The target was corrinoid adenosyltransferase from Clostridium.

Target sequence: MWKVYTKTGDSGLTSTAKNTRIPKDSILIELQGGIDEINASIGYLRSLIYPKNNFHSIDKELKEIQHTIFLLGSEVSFNLEKTFVNSEHISFLENRIDFMTNISPELNSFIYCSGTTESTYSHVIRTIIRRVERCFVTVLRELNQNTYPHSYMYVNRLSDYFFALGRYINSIDGFLEEPLTI

Starting minibinder sequence: DEEIREILEDFSNPFYLAKAFANYYRKKEARGELTPEERELLEYFESLLKEYAETGKMVSKEEIIEKLR

Here is the predicted structure of the unmutated complex.
Amino acid sequence: MWKVYTKTGDSGLTSTAKNTRIPKDSILIELQGGIDEINASIGYLRSLIYPKNNFHSIDKELKEIQHTIFLLGSEVSFNLEKTFVNSEHISFLENRIDFMTNISPELNSFIYCSGTTESTYSHVIRTIIRRVERCFVTVLRELNQNTYPHSYMYVNRLSDYFFALGRYINSIDGFLEEPLTI
Amino acid sequence: DEEIREILEDFSNPFYLAKAFANYYRKKEARGELTPEERELLEYFESLLKEYAETGKMVSKEEIIEKLR
């Protein structure tokens, strides 16, 4: 593992994530890598659900999300100077979150991330997305962006989508999610 | 409609299907969007869940589909 930081002067690298400004090319590469990771992780989830006949609609939906993630990666490839992700992509996620949430049992406590293989992996994807979202915030700050582009809003909403999907998948198979005692 | 079809496609077990429809219509009721016809469906699904809790018996998915016509 190697470290990157900026410091007064121009010597080597010794920083951790908390220390200093990261070079702009480095953070864009890290964001692109994170977007690639989200896409690959969705591909793995699709491989888990592909054999199941009743998950055809979910598989098709995940493929559409992978396409939007490709558009998002293209924006990063253009240093966020071109826009491909729009408000309709975000509305799609919101409508799907609302639908899946309305079907799933009411949530009145914290829960363990548990359930079927597909449900638990949806939560893994959610955590990957949240890490990539933090990277995206760093990129926007380094580019002096004062407003959030639709591509950022999409990543933010996408973590909520995978939370709702994990719960929805558990409801299909009747897995009773375990409450977390506080 | 499209949401009902999606629920029917995703849920094969009739007990979990009935729970899904009960949740779906309860949320419509909470938003004030439940029609009189949909209220009858909500009551139907809740009665199925009550009977299951008392007897362990649930109607088939085909019977649920017929009710939704």
């Amino acid at each position: 593992m190697w470290k990157v930081y900026t410091k007064t002067g121009d010597s080597g690298l010794t920083s951790t994530a908390k220390n200093t400004r990261i070079p702009k090319d480095s953070i864009l590469i890290e964001l692109q890598g994170g977007i690639d990771e989200i896409n690959a992780s969705i591909g793995y989830l699709r491989s888990l659900i592909y054999p199941k006949n009743n998950f055809h609609s979910i598989d098709k939906e995940l493929k559409e999300i992978q396409h939007t993630i490709f558009l998002l990666g293209s924006e990063v490839s253009f240093n966020l100077e071109k826009t491909f992700v729009n408000s309709e992509h975000i509305s799609f996620l919101e409508n799907r979150i609302d639908f899946m949430t309305n079907i799933s049992p009411e949530l009145n406590s914290f829960i363990y991330c548990s359930g079927t293989t597909e449900s638990t992996y949806s939560h893994v994807i959610r955590t990957i997305i949240r890490r990539v979202e933090r990277c995206f915030v760093t990129v926007l700050r380094e580019l002096n962006q004062n407003t959030y582009p639709h591509s950022y809003m999409y990543v933010n909403r996408l973590s909520d989508y995978f939370f709702a999907l994990g719960r929805y998948i558990n409801s299909i198979d009747g897995f009773l999610e375990e409450p977390l005692t506080i | 409609d499209e949401e009902i079809r999606e629920i029917l496609e995703d849920f094969s077990n009739p007990f979990y299907l009935a729970k899904a429809f009960a949740n779906y219509y309860r949320k419509k009721e909470a938003r004030g969007e439940l029609t009189p016809e949909e209220r009858e469906l909500l009551e139907y699904f809740e009665s199925l869940l009550k009977e299951y809790a008392e007897t362990g018996k649930m109607v088939s998915k085909e019977e649920i589909i017929e009710k939704l016509r």

Nothing was measured in the lab: every structure and outcome here was computed.

## Mutant 1: E6D

After E6D, the predicted affinity for the target was far lower than that of the starting design. E6, in the binder's first helix, had formed a salt bridge with target R96 and rested against target F99, despite lying near the like-charged target E61. The mutant could not be placed reliably on the target. Aspartate keeps the charge but is one methylene shorter, which suggested that reach mattered here. The starting design remained the current lead.

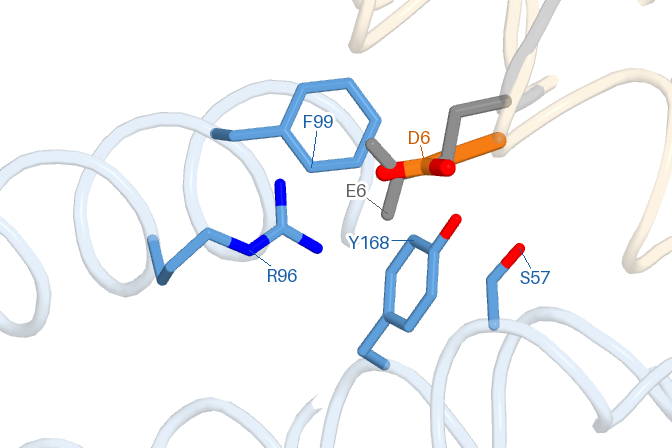
E6D overlaid on the earlier design's pose near target S57, R96, F99 and Y168, with the old side chain gray, the new one orange and target residues blue. Only one of the repeated predictions is pictured each time, with dashes for its possible hydrogen bonds; some don't hold up in repeat predictions, and the text doesn't count them.

## Mutant 2: S12P

Once S12P was made, the binder was predicted to grip the target more tightly than the current lead did. S12, in the loop between the binder's first two helices, had made no consistent target contact. Proline lay against N54 in a target loop, while binder D10 lost its contact with target I172. Proline restricts backbone motion, so it may have steadied the binder's loop as well as adding contact surface. This mutant became the current lead.

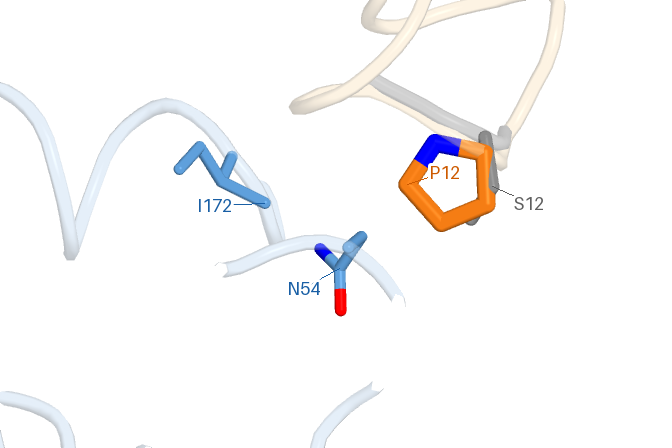
S12P with target N54 and I172.

## Mutant 3: I7T+F11Y

With I7T+F11Y in place, the binder was expected to bind the target less well. I7, in the first helix, had touched target F99 and I103, whereas the smaller, more polar threonine reached only I103. Binder loop residue F11 had nestled among target I103, Y168, S171 and I172. Tyrosine kept the last three and hydrogen-bonded to S171, but lost I103.

Elsewhere, binder D10, A20 and Y24 gained contacts with target I172, I103 and F99, respectively, while binder E6 lost F99 and N23 no longer lay against I103. Both changes put hydroxyl groups on a largely nonpolar patch, a plausible cost, although their effects could not be separated here. Neither was kept.

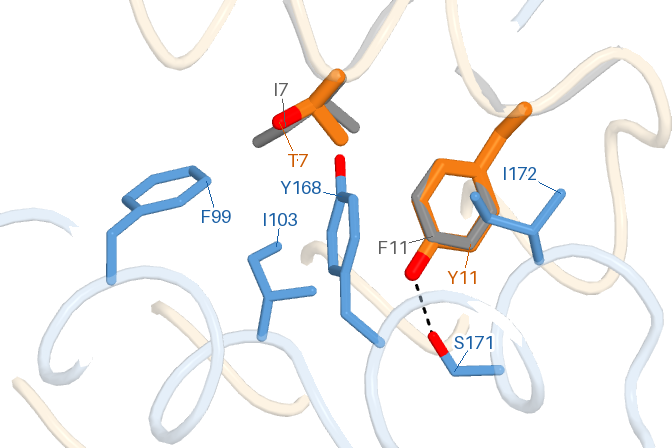
I7T+F11Y with target F99, I103, Y168, S171 and I172.

## Mutant 4: E3W+D10R

Engineering in E3W+D10R gave the target a much looser predicted partner. In the binder's first helix, E3 had leaned on target F99. D10 had made a backbone hydrogen bond with target N54 and had both touched and hydrogen-bonded to target Y168. No dependable bound arrangement emerged for the mutant. Tryptophan added bulk, and arginine replaced a short acid with a long, positive side chain. Either could have been responsible, and both were dropped.

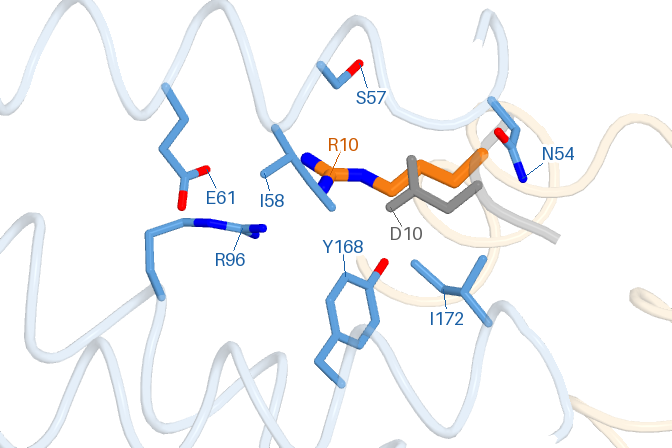
D10R with target N54, S57, I58, E61, R96, Y168 and I172.

## Mutant 5: I4V

With I4V, the computed affinity stayed about where it was. Neither isoleucine nor valine at this first-helix position made lasting contact with the target, so the loss of a methyl group apparently mattered little. The current lead was unchanged.

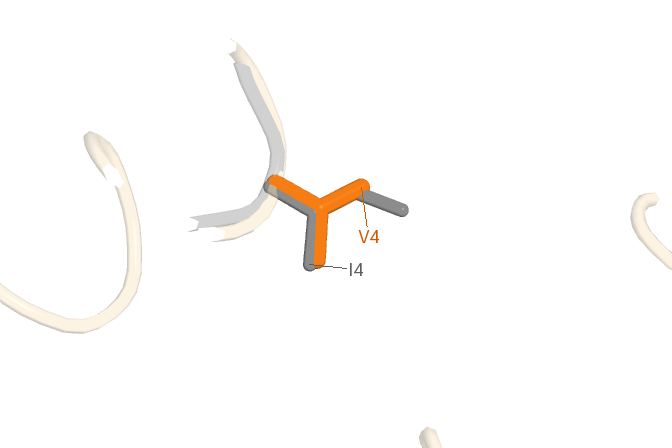
I4V, with no target residue close enough to be drawn.

## Mutant 6: Y24S

For Y24S, predicted affinity was sharply down. The ring of Y24, in the binder's second helix, had covered target I103, and the serine mutant had no well-defined position on the target. Serine was probably too small and polar to shield that hydrophobic side chain, and removing the ring may also have loosened the binder's own fold. Y24 was retained.

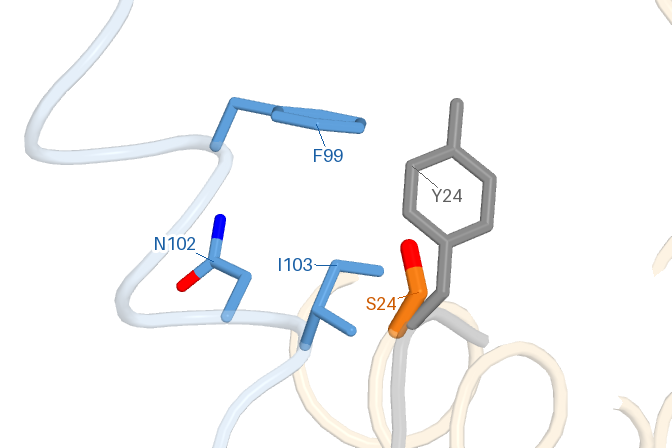
Y24S overlaid on the earlier design's pose, with target F99, N102 and I103.

## Mutant 7: E3D

After E3D, the modelled affinity was essentially the same. Aspartate touched target F99 just as glutamate had. Unlike binder E6, this residue had no salt bridge to maintain, which may explain why shortening it was tolerated. The change was not adopted at this step.

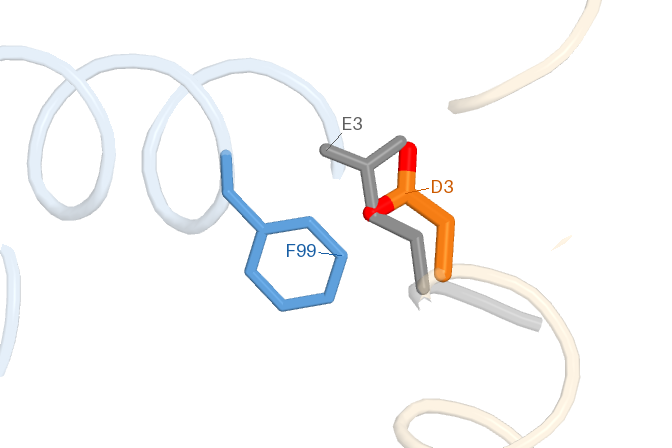
E3D with target F99.

## Mutant 8: E3D+Y16H

Once E3D+Y16H was introduced, the predicted grip was far looser than that of the current lead. Binder E3 had contacted target F99, and Y16, in the second helix, had lain against target D173 and G174, where a helix gives way to a loop. The mutant's placement was too uncertain to assign contacts. Since E3D alone had been neutral, Y16H was the likelier cause, perhaps because histidine fitted this helix end poorly. The pair was discarded.

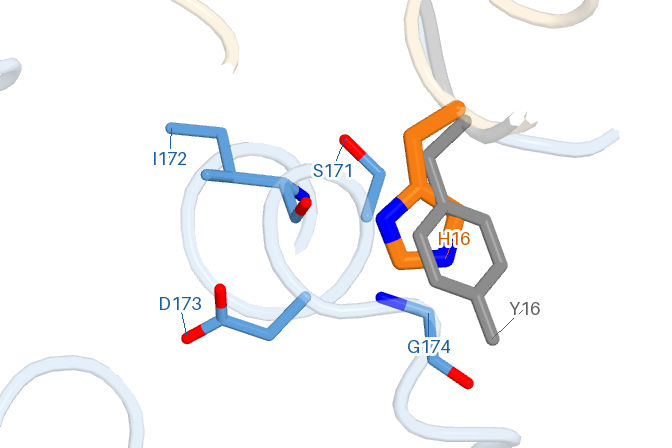
Y16H overlaid on the earlier design's pose, with target S171, I172, D173 and G174.

## Mutant 9: F11W

When F11W was made, the binder was predicted to bind much worse. The phenyl ring of binder F11 had occupied the space lined by target I103, Y168, S171 and I172, and tryptophan yielded no trustworthy complex. Its larger ring system may not have fitted there. F11 was kept.

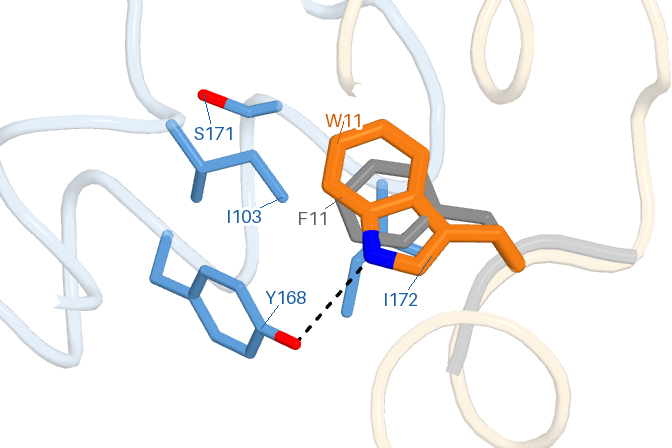
F11W with target I103, Y168, S171 and I172.

## Mutant 10: I64L

Engineering in I64L left the binder an essentially unchanged partner in the predictions. Position 64, in the fourth helix, did not engage the target with either side chain, and the swap preserved size and hydrophobicity. The current lead stood.

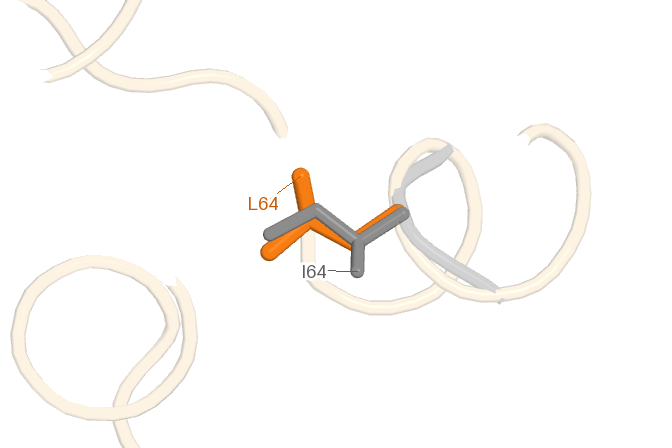
I64L, with no target residue near enough to be shown.

## Mutant 11: F11Y

With F11Y, the expected affinity fell steeply. Binder F11 had contacted target I103, Y168, S171 and I172, but the mutant could not be positioned with any certainty. Together with F11W, this suggested a snug site with little tolerance for extra bulk or polarity. The same tyrosine had done less harm alongside I7T, possibly because the smaller threonine let the interface rearrange. The change was rejected.

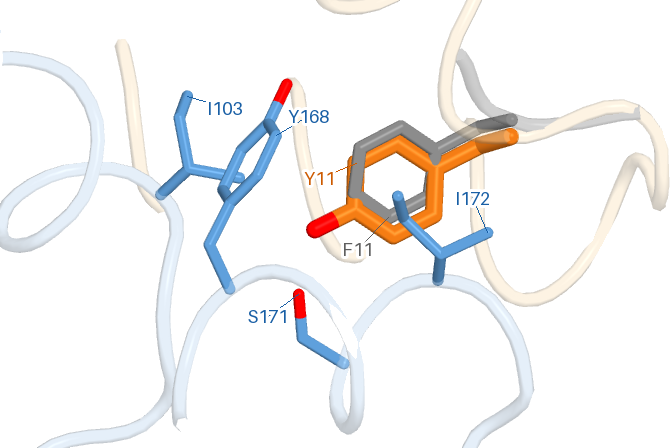
F11Y overlaid on the earlier design's pose, with target I103, Y168, S171 and I172.

## Mutant 12: K27E

For K27E, computed affinity was down by a wide margin. K27, in the binder's second helix, had lain along target N102, and the mutant gave no reliable binding geometry. The charge reversal may have introduced repulsion from nearby target E106, although the contacts alone did not establish this. K27 stayed.

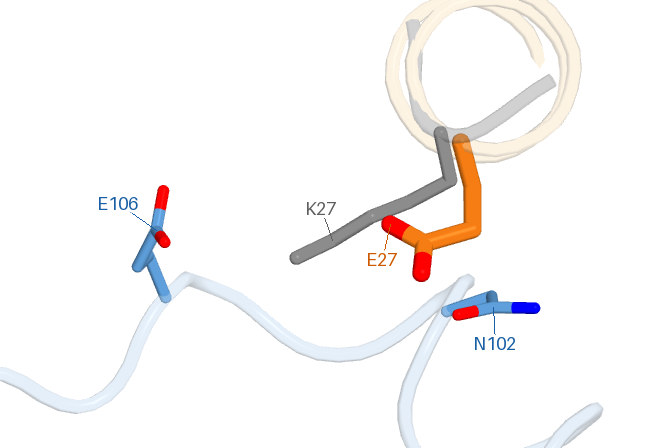
K27E overlaid on the earlier design's pose, with target N102 and E106.

## Mutant 13: D10Q+E37K

After D10Q+E37K, the predicted affinity was much lower. Binder D10 had hydrogen-bonded with target N54 and Y168, whereas E37, in the third helix, had no regular target contact. The mutant's bound position was unresolved. The longer, neutral glutamine may have disrupted the bonding around position 10, but an indirect effect of E37K could not be excluded. Neither change was carried forward.

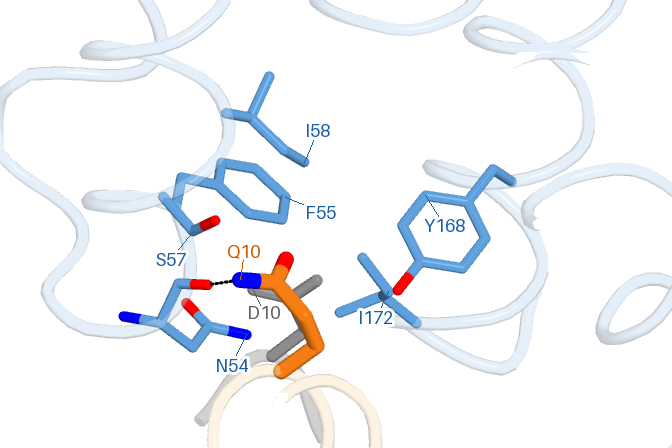
D10Q with target N54, F55, S57, I58, Y168 and I172.

## Mutant 14: E3D+F15V

Once E3D+F15V was made, the modelled grip was tighter than that of the current lead. Binder D3 preserved the contact with target F99. Position 15, in the second helix, made no persistent target contact as either phenylalanine or valine. E3D alone had been neutral, pointing to F15V or the combination, but the contacts did not explain the gain. Both changes entered the current lead.

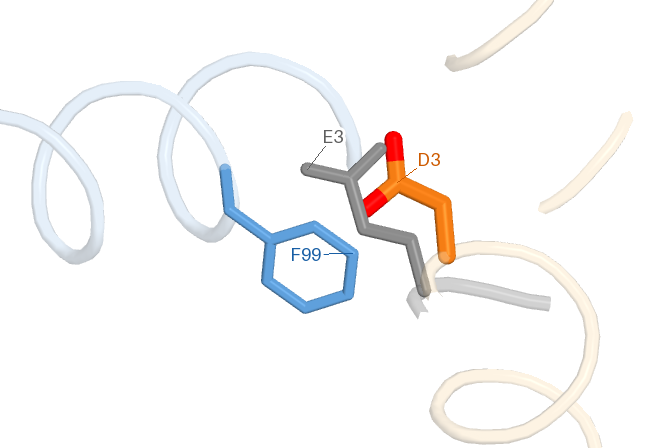
E3D with target F99.

## Mutant 15: Y16N

With Y16N added, the binder was predicted to bind better. Binder Y16 had rested on target D173 and G174, while asparagine instead hydrogen-bonded to the backbone of target I172. Carbonyls near the end of a helix often lack partners, and a short amide can supply one. Given the earlier result with E3D+Y16H, the benefit probably depended on asparagine's particular geometry rather than simply on a smaller, polar side chain. The change was kept.

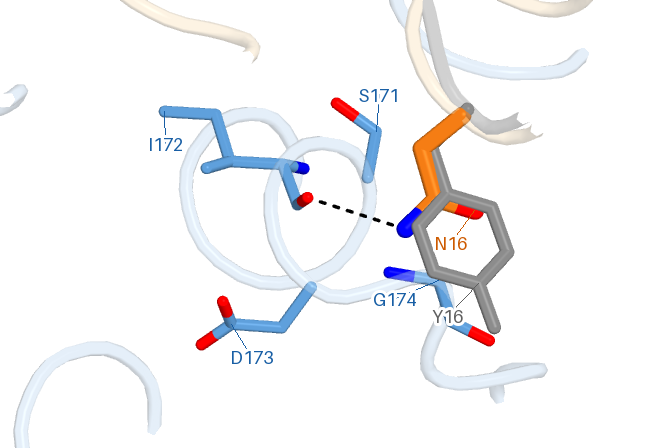
Y16N with target S171, I172, D173 and G174.

## Final design and target preferences

The best design carried E3D+S12P+F15V+Y16N. It had a confidently modelled interface and was predicted to bind far better than the starting design.

Final sequence: DEDIREILEDFPNPVNLAKAFANYYRKKEARGELTPEERELLEYFESLLKEYAETGKMVSKEEIIEKLR

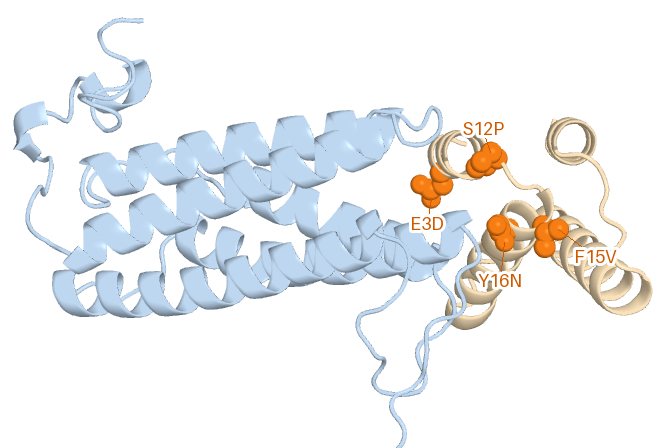
The final complex, with the target pale blue, the binder pale orange and side chains that differ from the start as orange spheres.

The predictions favored close nonpolar coverage of target F99, I103, Y168 and I172, supplied by binder I7, F11 and Y24. Phenylalanine suited position 11 better than either larger aromatic, and position 24 fared far better with its ring than with serine.

Around this patch, they favored polar side chains of the right length and charge: glutamate at binder position 6 to reach target R96, asparagine at 16 for the target I172 backbone, and lysine at 27, which in the final design touched target N102 and hydrogen-bonded to the T101 backbone. Binder D10 also appeared worth preserving for target N54 and Y168, though it was only replaced in paired changes. Binder E9 and N23 hydrogen-bonded to target S57 and the I103 backbone, respectively, but were never varied. Proline was preferred to serine at binder position 12, beside target N54, and conservative swaps at 3, 4 and 64 made little difference.

The predictions argued against shortening binder E6, enlarging F11, cutting Y24 down to serine, reversing the charge of K27 and, less certainly, placing histidine at 16 or longer side chains at 10.